Nanobody edits against a bacterial DUF2147 domain-containing protein

Target sequence: MKKYLVLANFVFFMTQLLSAQSKDAIAGKWENPTKEGRLEIYERDNKFYGKLYWLKNMNDKNGNPKLDEGNPDPTLRNRHILGLEILRKFSYAGENVWDDGEIYDPKSGKIYKCKMTLKDSNTLQIRGYIGFSFLGRTEIWKRVNDAL

Starting nanobody, numbered sequentially along the chain: EVQLVESGGGLVQAGDSLRLSCTASGRIFSDDYMAWFRQAPGKEREFVSVIKLSDGTADYADSVRGRFSISADSAKNTVYLQMNSLKPEDTAVYYCAVITIRFGLDGFSLEQYIHWGQGTQVTVSS

A model of the two together, with the target as the first chain:
């Protein structure tokens, strides 16, 4: 009896470790191709999210923080764009794919469907979809390794 | 600059087939799309078909699905629209388009740009 319980718990624990490692590979800091924005990707409630933790141009010309002024909800328009969670609700789909998520554009206030694919540990494909059908665009983001 | 040259329009009878061609000159990218739209007299321009140049993935408006087929010859920067079982309601000016979709410099804006051809007339008599 106890031998099987211990073995079953070990197998369950190892399965959880493998699953967490695979789905968590996308976590971390990423920079877009123009080097004007950086996202931090993290897990919350078994979904993946990304916040703008750095922008090359985070203030307007008067030195004030840029605001989420395009938001269709007027009560949200005073939010700072810096720190805003713009990647939302991605589900890990296996094979280095995080799908069924969204990207929010604070300039237009629009939300687009989005899919992310990890090509290697430092290379992230982000595909946003616009309009009808499969029309979209893929960009390549690079992992940011650091701190300084 | 991209230039688009359509050809293959004309007058045909209902039930006939017709093949349109559109050749793009200038710079286009593998992640761009080429599409056909049409505009009947007194109506708004409507989507007909689209193809992704990088992999040939295609889609169609419901009104033409199963009758029209889009294809691309990437070596010639040319797309084709094979139109079978033509009906009088297919009568329109057919426009080729190049559709470019980009992320903005900040990485979050998603923008669509369309470059249009001059159009070619298709007339289907009953």
């Amino acid at each position: 009896m106890k031998k099987y319980l211990v073995l079953a718990n070990f197998v369950f624990f190892m399965t959880q470790l493998l699953s967490a490692q695979s789905k968590d590979a996308i976590a971390g800091k990423w920079e877009n191709p123009t080097k004007e924005g950086r996202l931090e990707i993290y897990e919350r409630d078994n979904k993946f999210y990304g916040k703008l933790y750095w922008l090359k141009n985070m203030n307007d010309k008067n030195g004030n923080p840029k605001l989420d002024e395009g938001n269709p909800d007027p009560t949200l328009r005073n939010r700072h764009i810096l720190g805003l969670e713009i990647l939302r609700k991605f589900s890990y789909a296996g094979e280095n794919v995080w799908d069924d998520g969204e990207i929010y554009d604070p300039k237009s206030g629009k939300i687009y469907k989005c899919k992310m694919t990890l090509k290697d540990s430092n290379t992230l494909q982000i595909r946003g979809y616009i309009g009808f059908s499969f029309l979209g665009r893929t960009e390549i983001w690079k992992r940011v390794n650091d701190a300084l | 600059e991209v230039q688009l040259v359509e050809s293959g329009g004309g007058l045909v009878q209902a039930g006939d087939s017709l093949r349109l061609s559109c050749t793009a000159s200038g710079r286009i990218f593998s992640d761009d799309y080429m599409a056909w739209f049409r505009q009947a007299p007194g109506k708004e321009r409507e989507f007909v078909s689209v193809i992704k140049l990088s992999d040939g993935t295609a889609d169609y408006a419901d009104s033409v699905r199963g009758r029209f087929s889009i294809s691309a010859d990437s070596a010639k920067n040319t797309v084709y629209l094979q139109m079978n079982s033509l009906k009088p309601e297919d009568t329109a000016v057919y426009y080729c388009a190049v559709i470019t979709i980009r992320f903005g410099l900040d990485g979050f804006s998603l923008e669509q740009y369309i470059h249009w051809g001059q159009g070619t007339q298709v007339t289907v008599s009953s």

All structures and binding changes here were computed, and none was measured.

1. The starting nanobody, the first working design, was edited by Asp31 to Gly in CDR1, and Leu105 to Thr and Asp106 to Asn in CDR3. Leu105's backbone had hydrogen-bonded to target Thr34, while Asp31 grazed target Arg137 and Asp106 grazed target Lys107 and other loop residues. All told, the mutant was predicted to bind more weakly. It had no reliable pose, but losing two acids near basic target residues may have mattered.

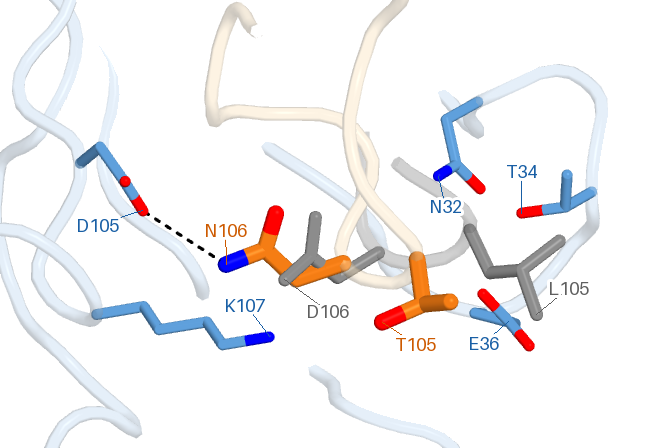
Asp106 to Asn and Leu105 to Thr near target Asn32, Thr34 and Lys107, with old side chains gray, new ones orange and target residues blue. Throughout, dashed lines are the polar contacts of just the one model drawn; the text goes by what most predictions agree on, which may be fewer bonds.

2. This mutant combined Leu105 to Pro with Leu110 to Val. Leu105 had made its backbone bond, and Leu110 had rested against target Tyr112, Gly128, Tyr129 and Ile130. So edited, the binder was expected to bind about as strongly, and the working design stayed. Pro105's backbone bonded to target Asn32 and Thr34, while the shorter Val110 packed only on Tyr112, so gains and losses may have cancelled.

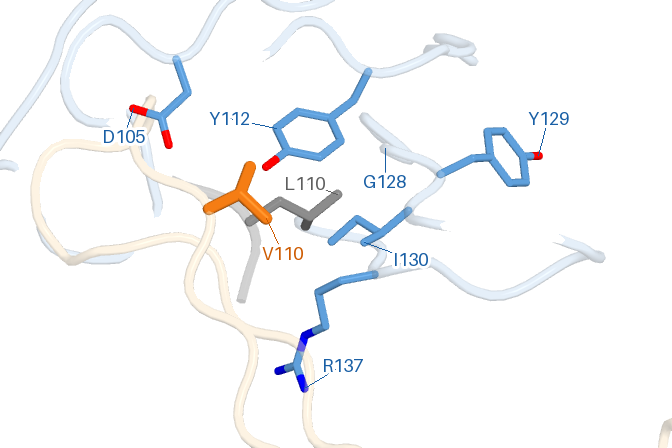
Leu110 to Val beside target Tyr112, Gly128 and Ile130.

3. The edits were Tyr33 to Asp in CDR1, Leu105 to Ile and Phe108 to Tyr. Tyr33 had packed against target Phe134 and Leu135 and hydrogen-bonded to Arg127 and the Gly136 backbone. Phe108 had lain on target Leu52, Ile86 and Pro106. Compared with the working design, the edits gave looser predicted binding. No dependable pose emerged, though adding polar groups at two hydrophobic contacts was a plausible cost.

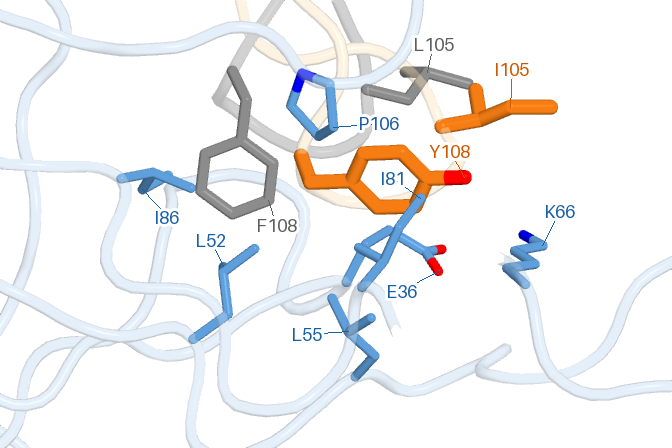
Phe108 to Tyr and Leu105 to Ile, with target Leu52, Ile86 and Pro106.

4. Tyr33 to His came with Ser109 to Thr and Leu110 to Thr. Ser109 had only brushed target Asp105 and Lys107, whereas the other two had packed closely. In the modelled complex, this change greatly reduced affinity. The mutant could not be placed with confidence. Smaller, more polar side chains at 33 and 110 probably covered the target's nonpolar surface less well.

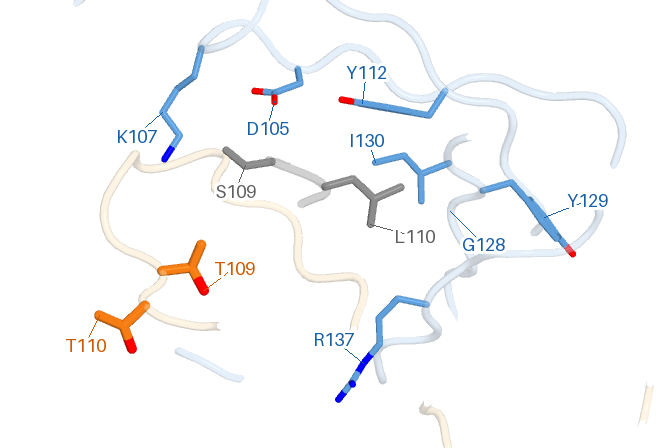
Leu110 to Thr and Ser109 to Thr, laid onto the earlier design's pose, near target Asp105, Lys107 and Tyr112.

5. CDR3 received Leu105 to His, Asp106 to Gly and Leu110 to Gly. Of the old side chains, Leu110 had done the packing, beside target Tyr112. Predicted binding fell far below that of the working design. The pose was uncertain, but two glycines could have loosened the loop while removing that packing.

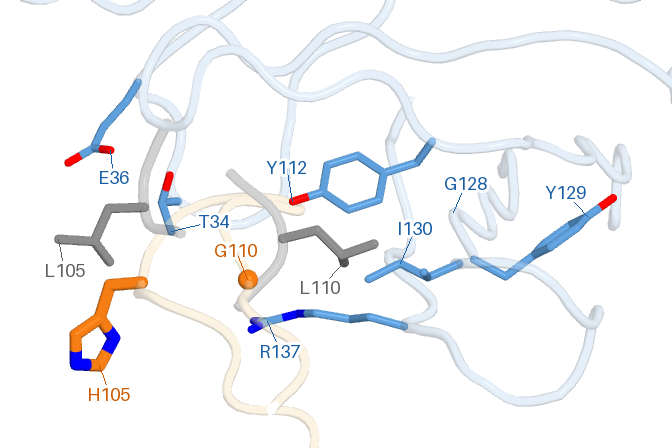
Leu110 to Gly and Leu105 to His, with target Thr34, Tyr112 and Ile130.

6. Tyr33 to Ser was combined with Phe103 to Asn and Asp106 to Tyr. Phe103, in CDR3, had lain against Arg137 and Glu139 on a target strand, Tyr33 against Phe134 and Leu135, and Asp106 near Lys107. Overall, the mutant was predicted to bind much more weakly, and it found no reliable pose. Replacing two interface rings with small polar groups probably sacrificed considerable buried surface.

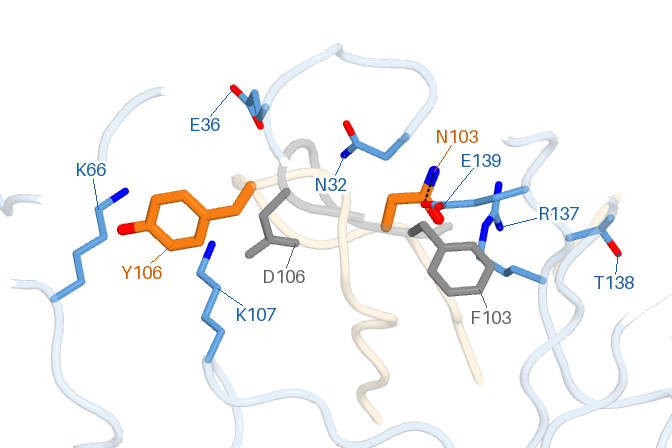
Asp106 to Tyr and Phe103 to Asn, with target Lys107, Arg137 and Glu139.

7. The edits were Tyr33 to Gly and Phe103 to Leu, at the rings touching target Phe134 and Arg137 respectively. With these, the binder was expected to bind far less strongly. Its placement was unresolved. Leucine kept position 103 hydrophobic, but any effect of that was inseparable from the loss of the whole side chain at 33.

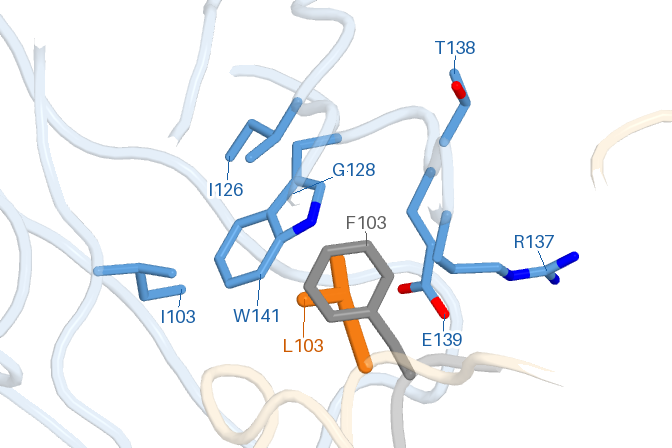
Phe103 to Leu beside target Arg137, Thr138 and Glu139.

8. This mutant carried Ala58 to Thr in CDR2, Leu105 to Pro, and Gln112 to Asp in CDR3. Ala58 and Gln112 had only skimmed target Phe134 and Ile130 respectively, and Leu105 had bonded to Thr34. The edits produced tighter predicted binding, and all three entered the working design. Binder Asp112 formed a salt bridge with target Lys110, hydrogen-bonded to target Tyr112 and took over packing on Ile130 from binder Leu110. Thr58 and Pro105 kept their predecessors' contacts, making the new charge pair the likeliest explanation, although it was not tested alone.

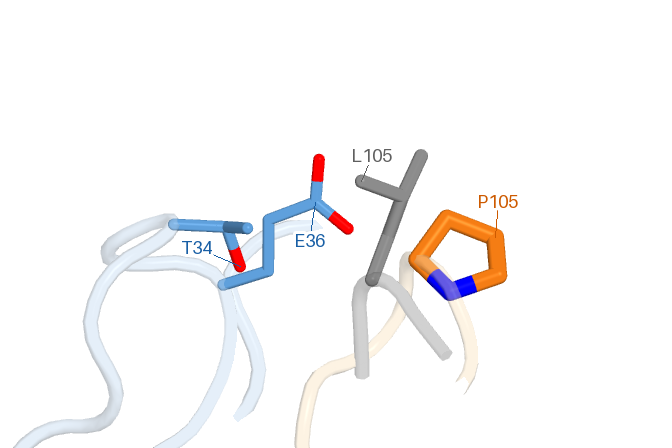
Leu105 to Pro beside target Thr34 and Glu36.

9. Tyr33 to Ala was paired with Leu110 to Glu. In the updated working design, Tyr33 had hydrogen-bonded to the backbone of target Phe134 and Gly136, and Leu110 had packed on target Tyr112 and Gly128. The pair was computed to reduce affinity sharply. No trustworthy pose resulted. Alanine could not supply tyrosine's side-chain bonds, and glutamate probably brought charge into a site suited to nonpolar groups.

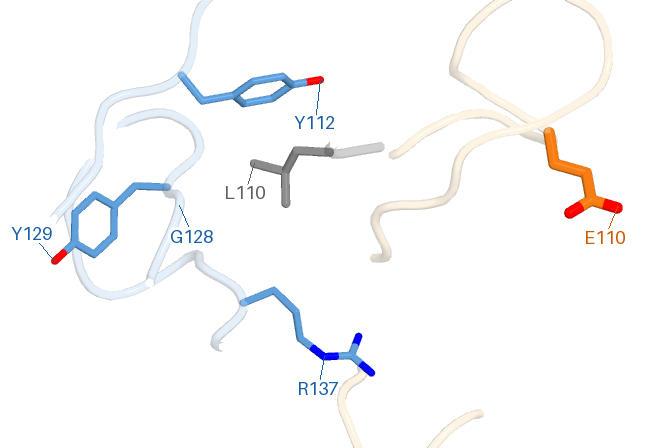
Leu110 to Glu, laid onto the earlier design's pose, near target Tyr112 and Gly128.

10. The edits were Phe103 to Leu, Gly107 to Thr and Leu110 to Val. Phe103 had covered target Arg137 through Glu139, Gly107 had lightly touched target Asn32, Thr34, Glu139 and Trp141, and Leu110 had rested on Tyr112. Modelled binding dropped steeply against the working design, with no settled pose. Val110 had been tolerated in mutant 2, so suspicion fell on the lost ring or on crowding at 107.

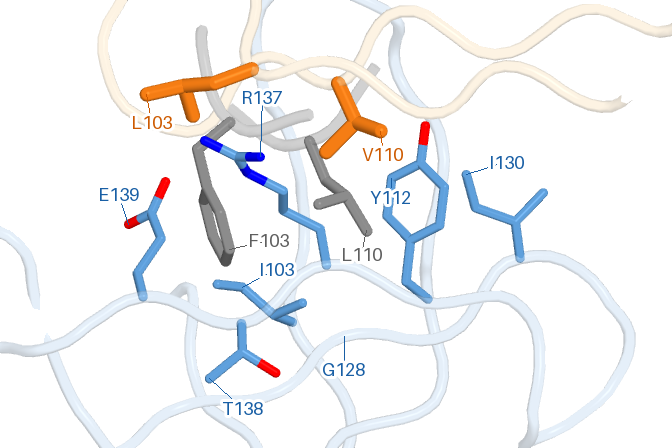
Leu110 to Val and Phe103 to Leu, with target Tyr112, Arg137 and Glu139.

11. Thr57 to Ser in CDR2 came with Phe108 to Leu. Thr57 had touched target Phe134, and Phe108 had covered target Leu52, Leu55, Ile81, Ile86 and Pro106. All told, the mutant was predicted to bind more strongly, and it became the working design. Ser57 stayed on Phe134. Leu108 kept target Leu52 and Leu55 and reached Asn32, Gly37 and Trp141, while binder Gly107 gained a backbone bond to Asn32. The smaller hydrophobic side chain may have let the loop settle closer.

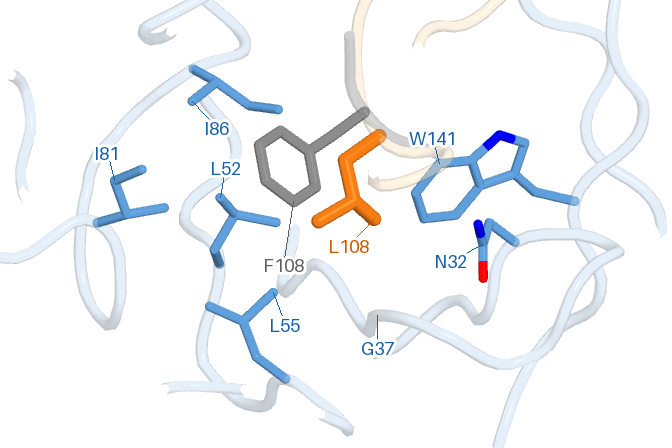
Phe108 to Leu among target Asn32, Leu52, Leu55 and Trp141.

12. This mutant had Tyr33 to Leu, Thr58 to Trp and Phe103 to Arg. Tyr33 had packed on target Phe134, which Thr58 only grazed, and Phe103 had lain along target Arg137 through Glu139. Edited this way, the binder was expected to bind much less strongly. The pose was unreliable, but leucine lacked tyrosine's hydroxyl, and arginine at 103 may have been repelled by target Arg137.

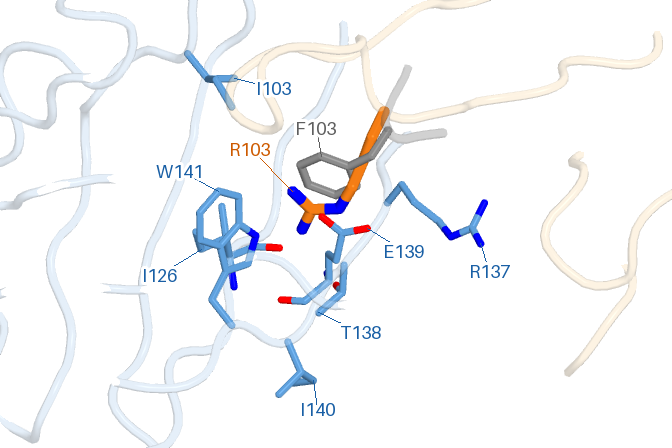
Phe103 to Arg, laid onto the earlier design's pose, beside target Arg137 and Glu139.

13. The edits were Asp59 to Glu in CDR2, Ser109 to Glu and Leu110 to Phe. Asp59 had touched target Phe134, Ser109 had hydrogen-bonded to the target Tyr104 backbone, and Leu110 had packed on Tyr112 and Gly128. They yielded roughly equivalent predicted binding and were not kept. Glu59 stayed on Phe134, Glu109 traded the hydrogen bond for a salt bridge with target Lys107, and Phe110 also reached target Ile103 and Arg137. Position 110 seemed to have room for a ring, though the added contacts brought no net gain.

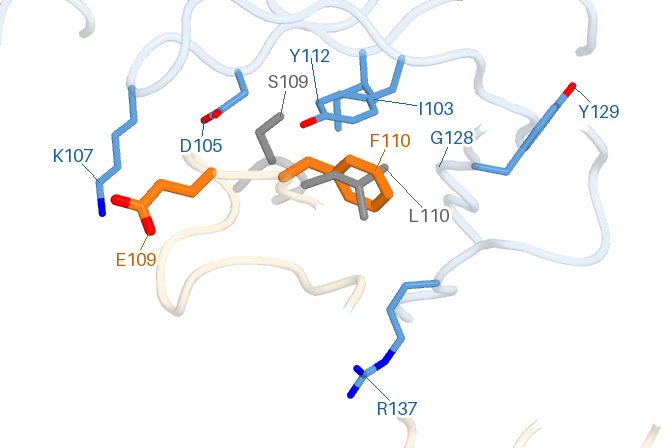
Leu110 to Phe and Ser109 to Glu, with target Ile103, Lys107 and Tyr112.

14. CDR3 received Arg102 to Met, Asp106 to Glu and Gly107 to Asn. Arg102 had brushed target Arg137, Asp106 had brushed target Asn32 and Glu36, and Gly107's backbone had bonded to Asn32. In the model, these edits strongly reduced affinity and left the pose uncertain. As in mutant 10, a side chain at 107 may have crowded the loop or disfavored a bend open to glycine.

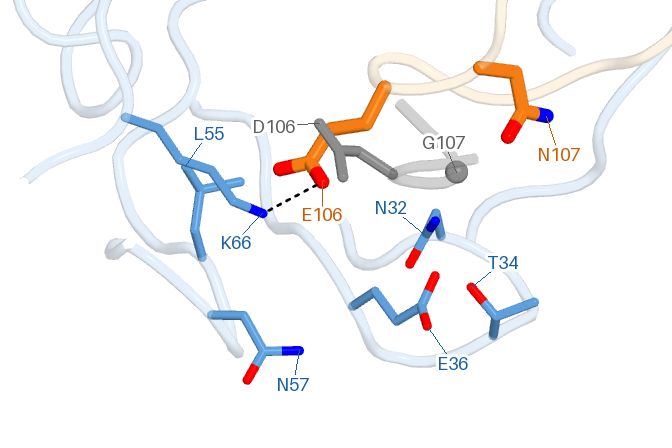
Asp106 to Glu and Gly107 to Asn near target Asn32, Thr34 and Glu36.

15. Thr58 to Val was paired with Ile101 to Trp in CDR3. Thr58 had made little contact, while Ile101 had nestled among target Ile130, Leu135, Gly136 and Arg137, with a backbone bond to the last. Computed binding went far down relative to the working design. No convincing pose was found, and tryptophan was probably too bulky for the space isoleucine had filled.

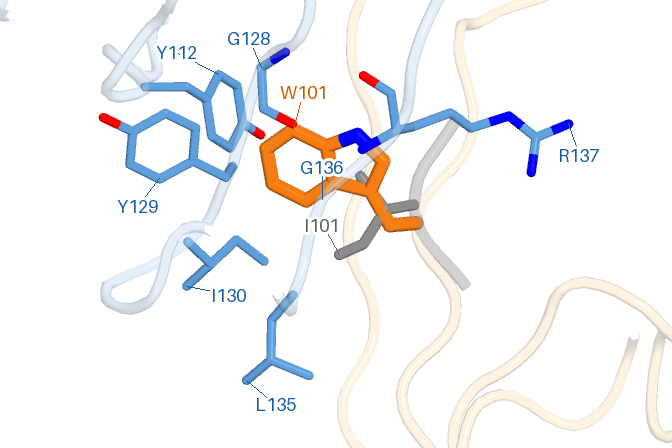
Ile101 to Trp among target Ile130, Leu135, Gly136 and Arg137.

16. This mutant carried Lys52 to Arg in CDR2, with Gly104 to Ser and Tyr113 to Lys in CDR3. Lys52 had sat near the like charge of target Arg127, and the other two had made no lasting contact. Overall, it was predicted to bind more strongly and became the working design. Arg52 remained near Arg127 but packed on target Phe134 and hydrogen-bonded to its backbone, which may explain the gain. Ser104 made only glancing contacts and Lys113 no steady ones. Elsewhere, binder Phe103 and Leu108 reached target Ile126 and Ile81 respectively, and Pro105 bonded to Thr34 as Gly107 released Asn32.

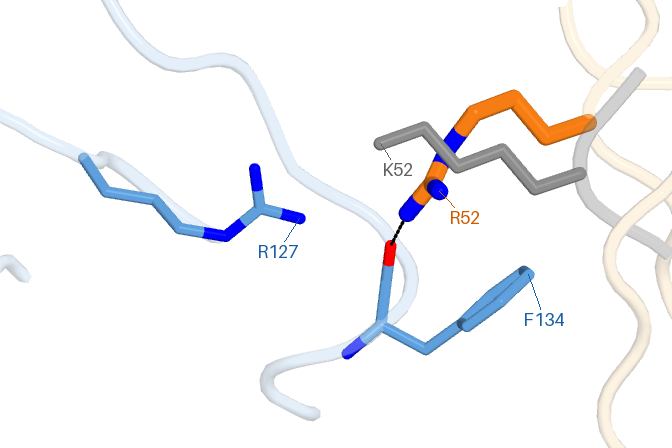
Lys52 to Arg beside target Arg127 and Phe134.

17. The edits were Tyr33 to Glu, Pro105 to Phe and Leu108 to Ile. Tyr33 had gripped target Phe134 through Gly136, Pro105 had bonded to Thr34, and Leu108 had touched target Leu55, Ile81 and Lys107. The edited binder was expected to bind far less strongly. Glu33 formed a salt bridge with target Arg137 but lost both bonds to the target backbone, Phe105 made no lasting contact, and Ile108 packed on Leu52 and Leu55. Binder Asp106 also lost its salt bridge to target Lys107. The new charge pair apparently could not offset these losses.

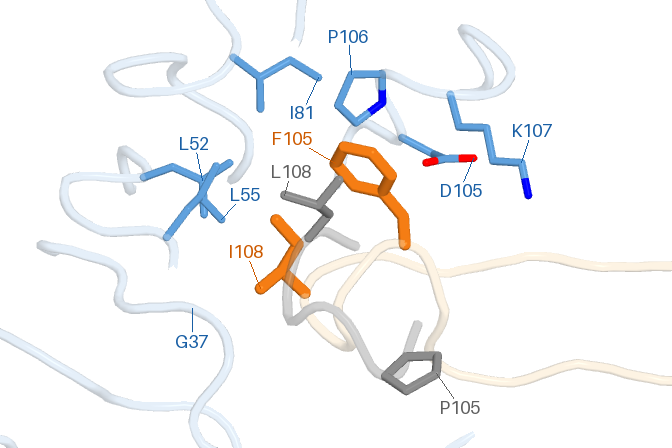
Leu108 to Ile and Pro105 to Phe, with target Leu52, Leu55 and Lys107.

18. Tyr33 to Leu came with Arg52 to Tyr and Arg102 to Leu. Tyr33 and Arg52 had both packed on target Phe134 and bonded to its backbone, while Arg102 had grazed target Arg137. Against the working design, the edits gave looser predicted binding. Tyr52 kept the backbone bond and hydrogen-bonded to target Arg127, and Leu102 still only grazed Arg137. However, Leu33 touched only Leu135, and positions 33, 52 and 57 all stopped packing on Phe134. This probably outweighed relieving the repulsion with Arg127.

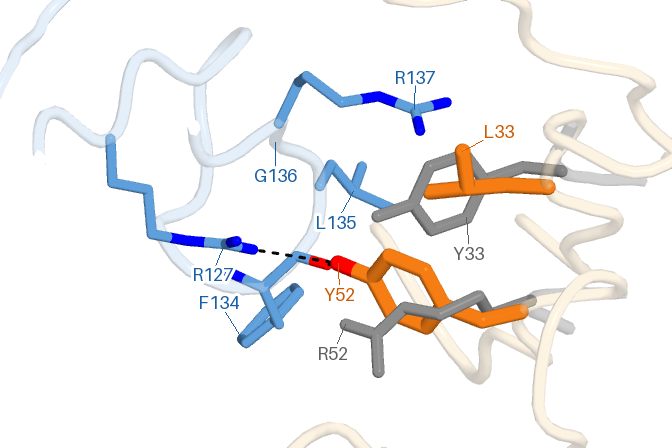
Tyr33 to Leu and Arg52 to Tyr, with target Arg127, Phe134 and Leu135.

Mutant 16 was the best design overall, with a confidently modelled interface and far stronger predicted binding than the start. It carried Lys52 to Arg, Thr57 to Ser, Ala58 to Thr, Gly104 to Ser, Leu105 to Pro, Phe108 to Leu, Gln112 to Asp and Tyr113 to Lys.

Final sequence: EVQLVESGGGLVQAGDSLRLSCTASGRIFSDDYMAWFRQAPGKEREFVSVIRLSDGSTDYADSVRGRFSISADSAKNTVYLQMNSLKPEDTAVYYCAVITIRFSPDGLSLEDKIHWGQGTQVTVSS

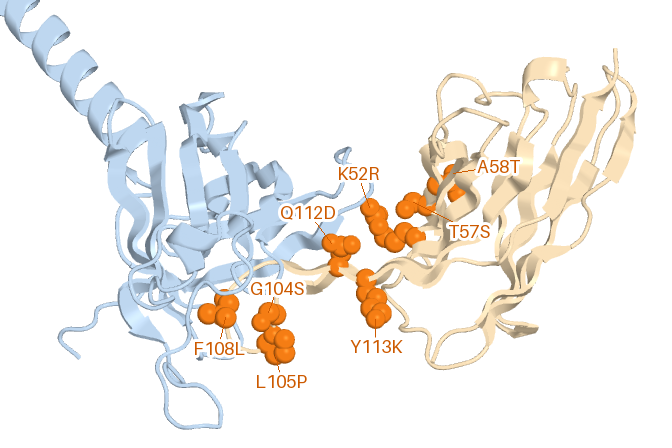
The whole final complex, with the target pale blue, the binder pale orange and side chains that differ from the start as orange spheres.

The predictions favored a binder that surrounded the target's hydrophobic Phe132, Phe134 and Leu135, using Tyr33, Phe47, Val50, Arg52, Ser57, Asp59 and Ile99. Tyrosine at 33 and arginine at 52 combined packing with bonds to the target backbone. In CDR3, they favored Ile101 and aromatic Phe103 along target Arg137, proline at 105, glycine at 107, leucine at 108 and a hydrophobic side chain at 110. Binder aspartates at 31, 106 and 112 paired with target Arg137, Lys107 and Lys110 respectively.

Every mutant replacing Tyr33, Phe103, Asp106 or Gly107 had weaker predicted binding, as did those with tryptophan at 101 or with glycine or a polar residue at 110. Because edits always came in groups, these preferences were inferences, but the predictions favored avoiding such changes and adding polar contacts around an intact hydrophobic core.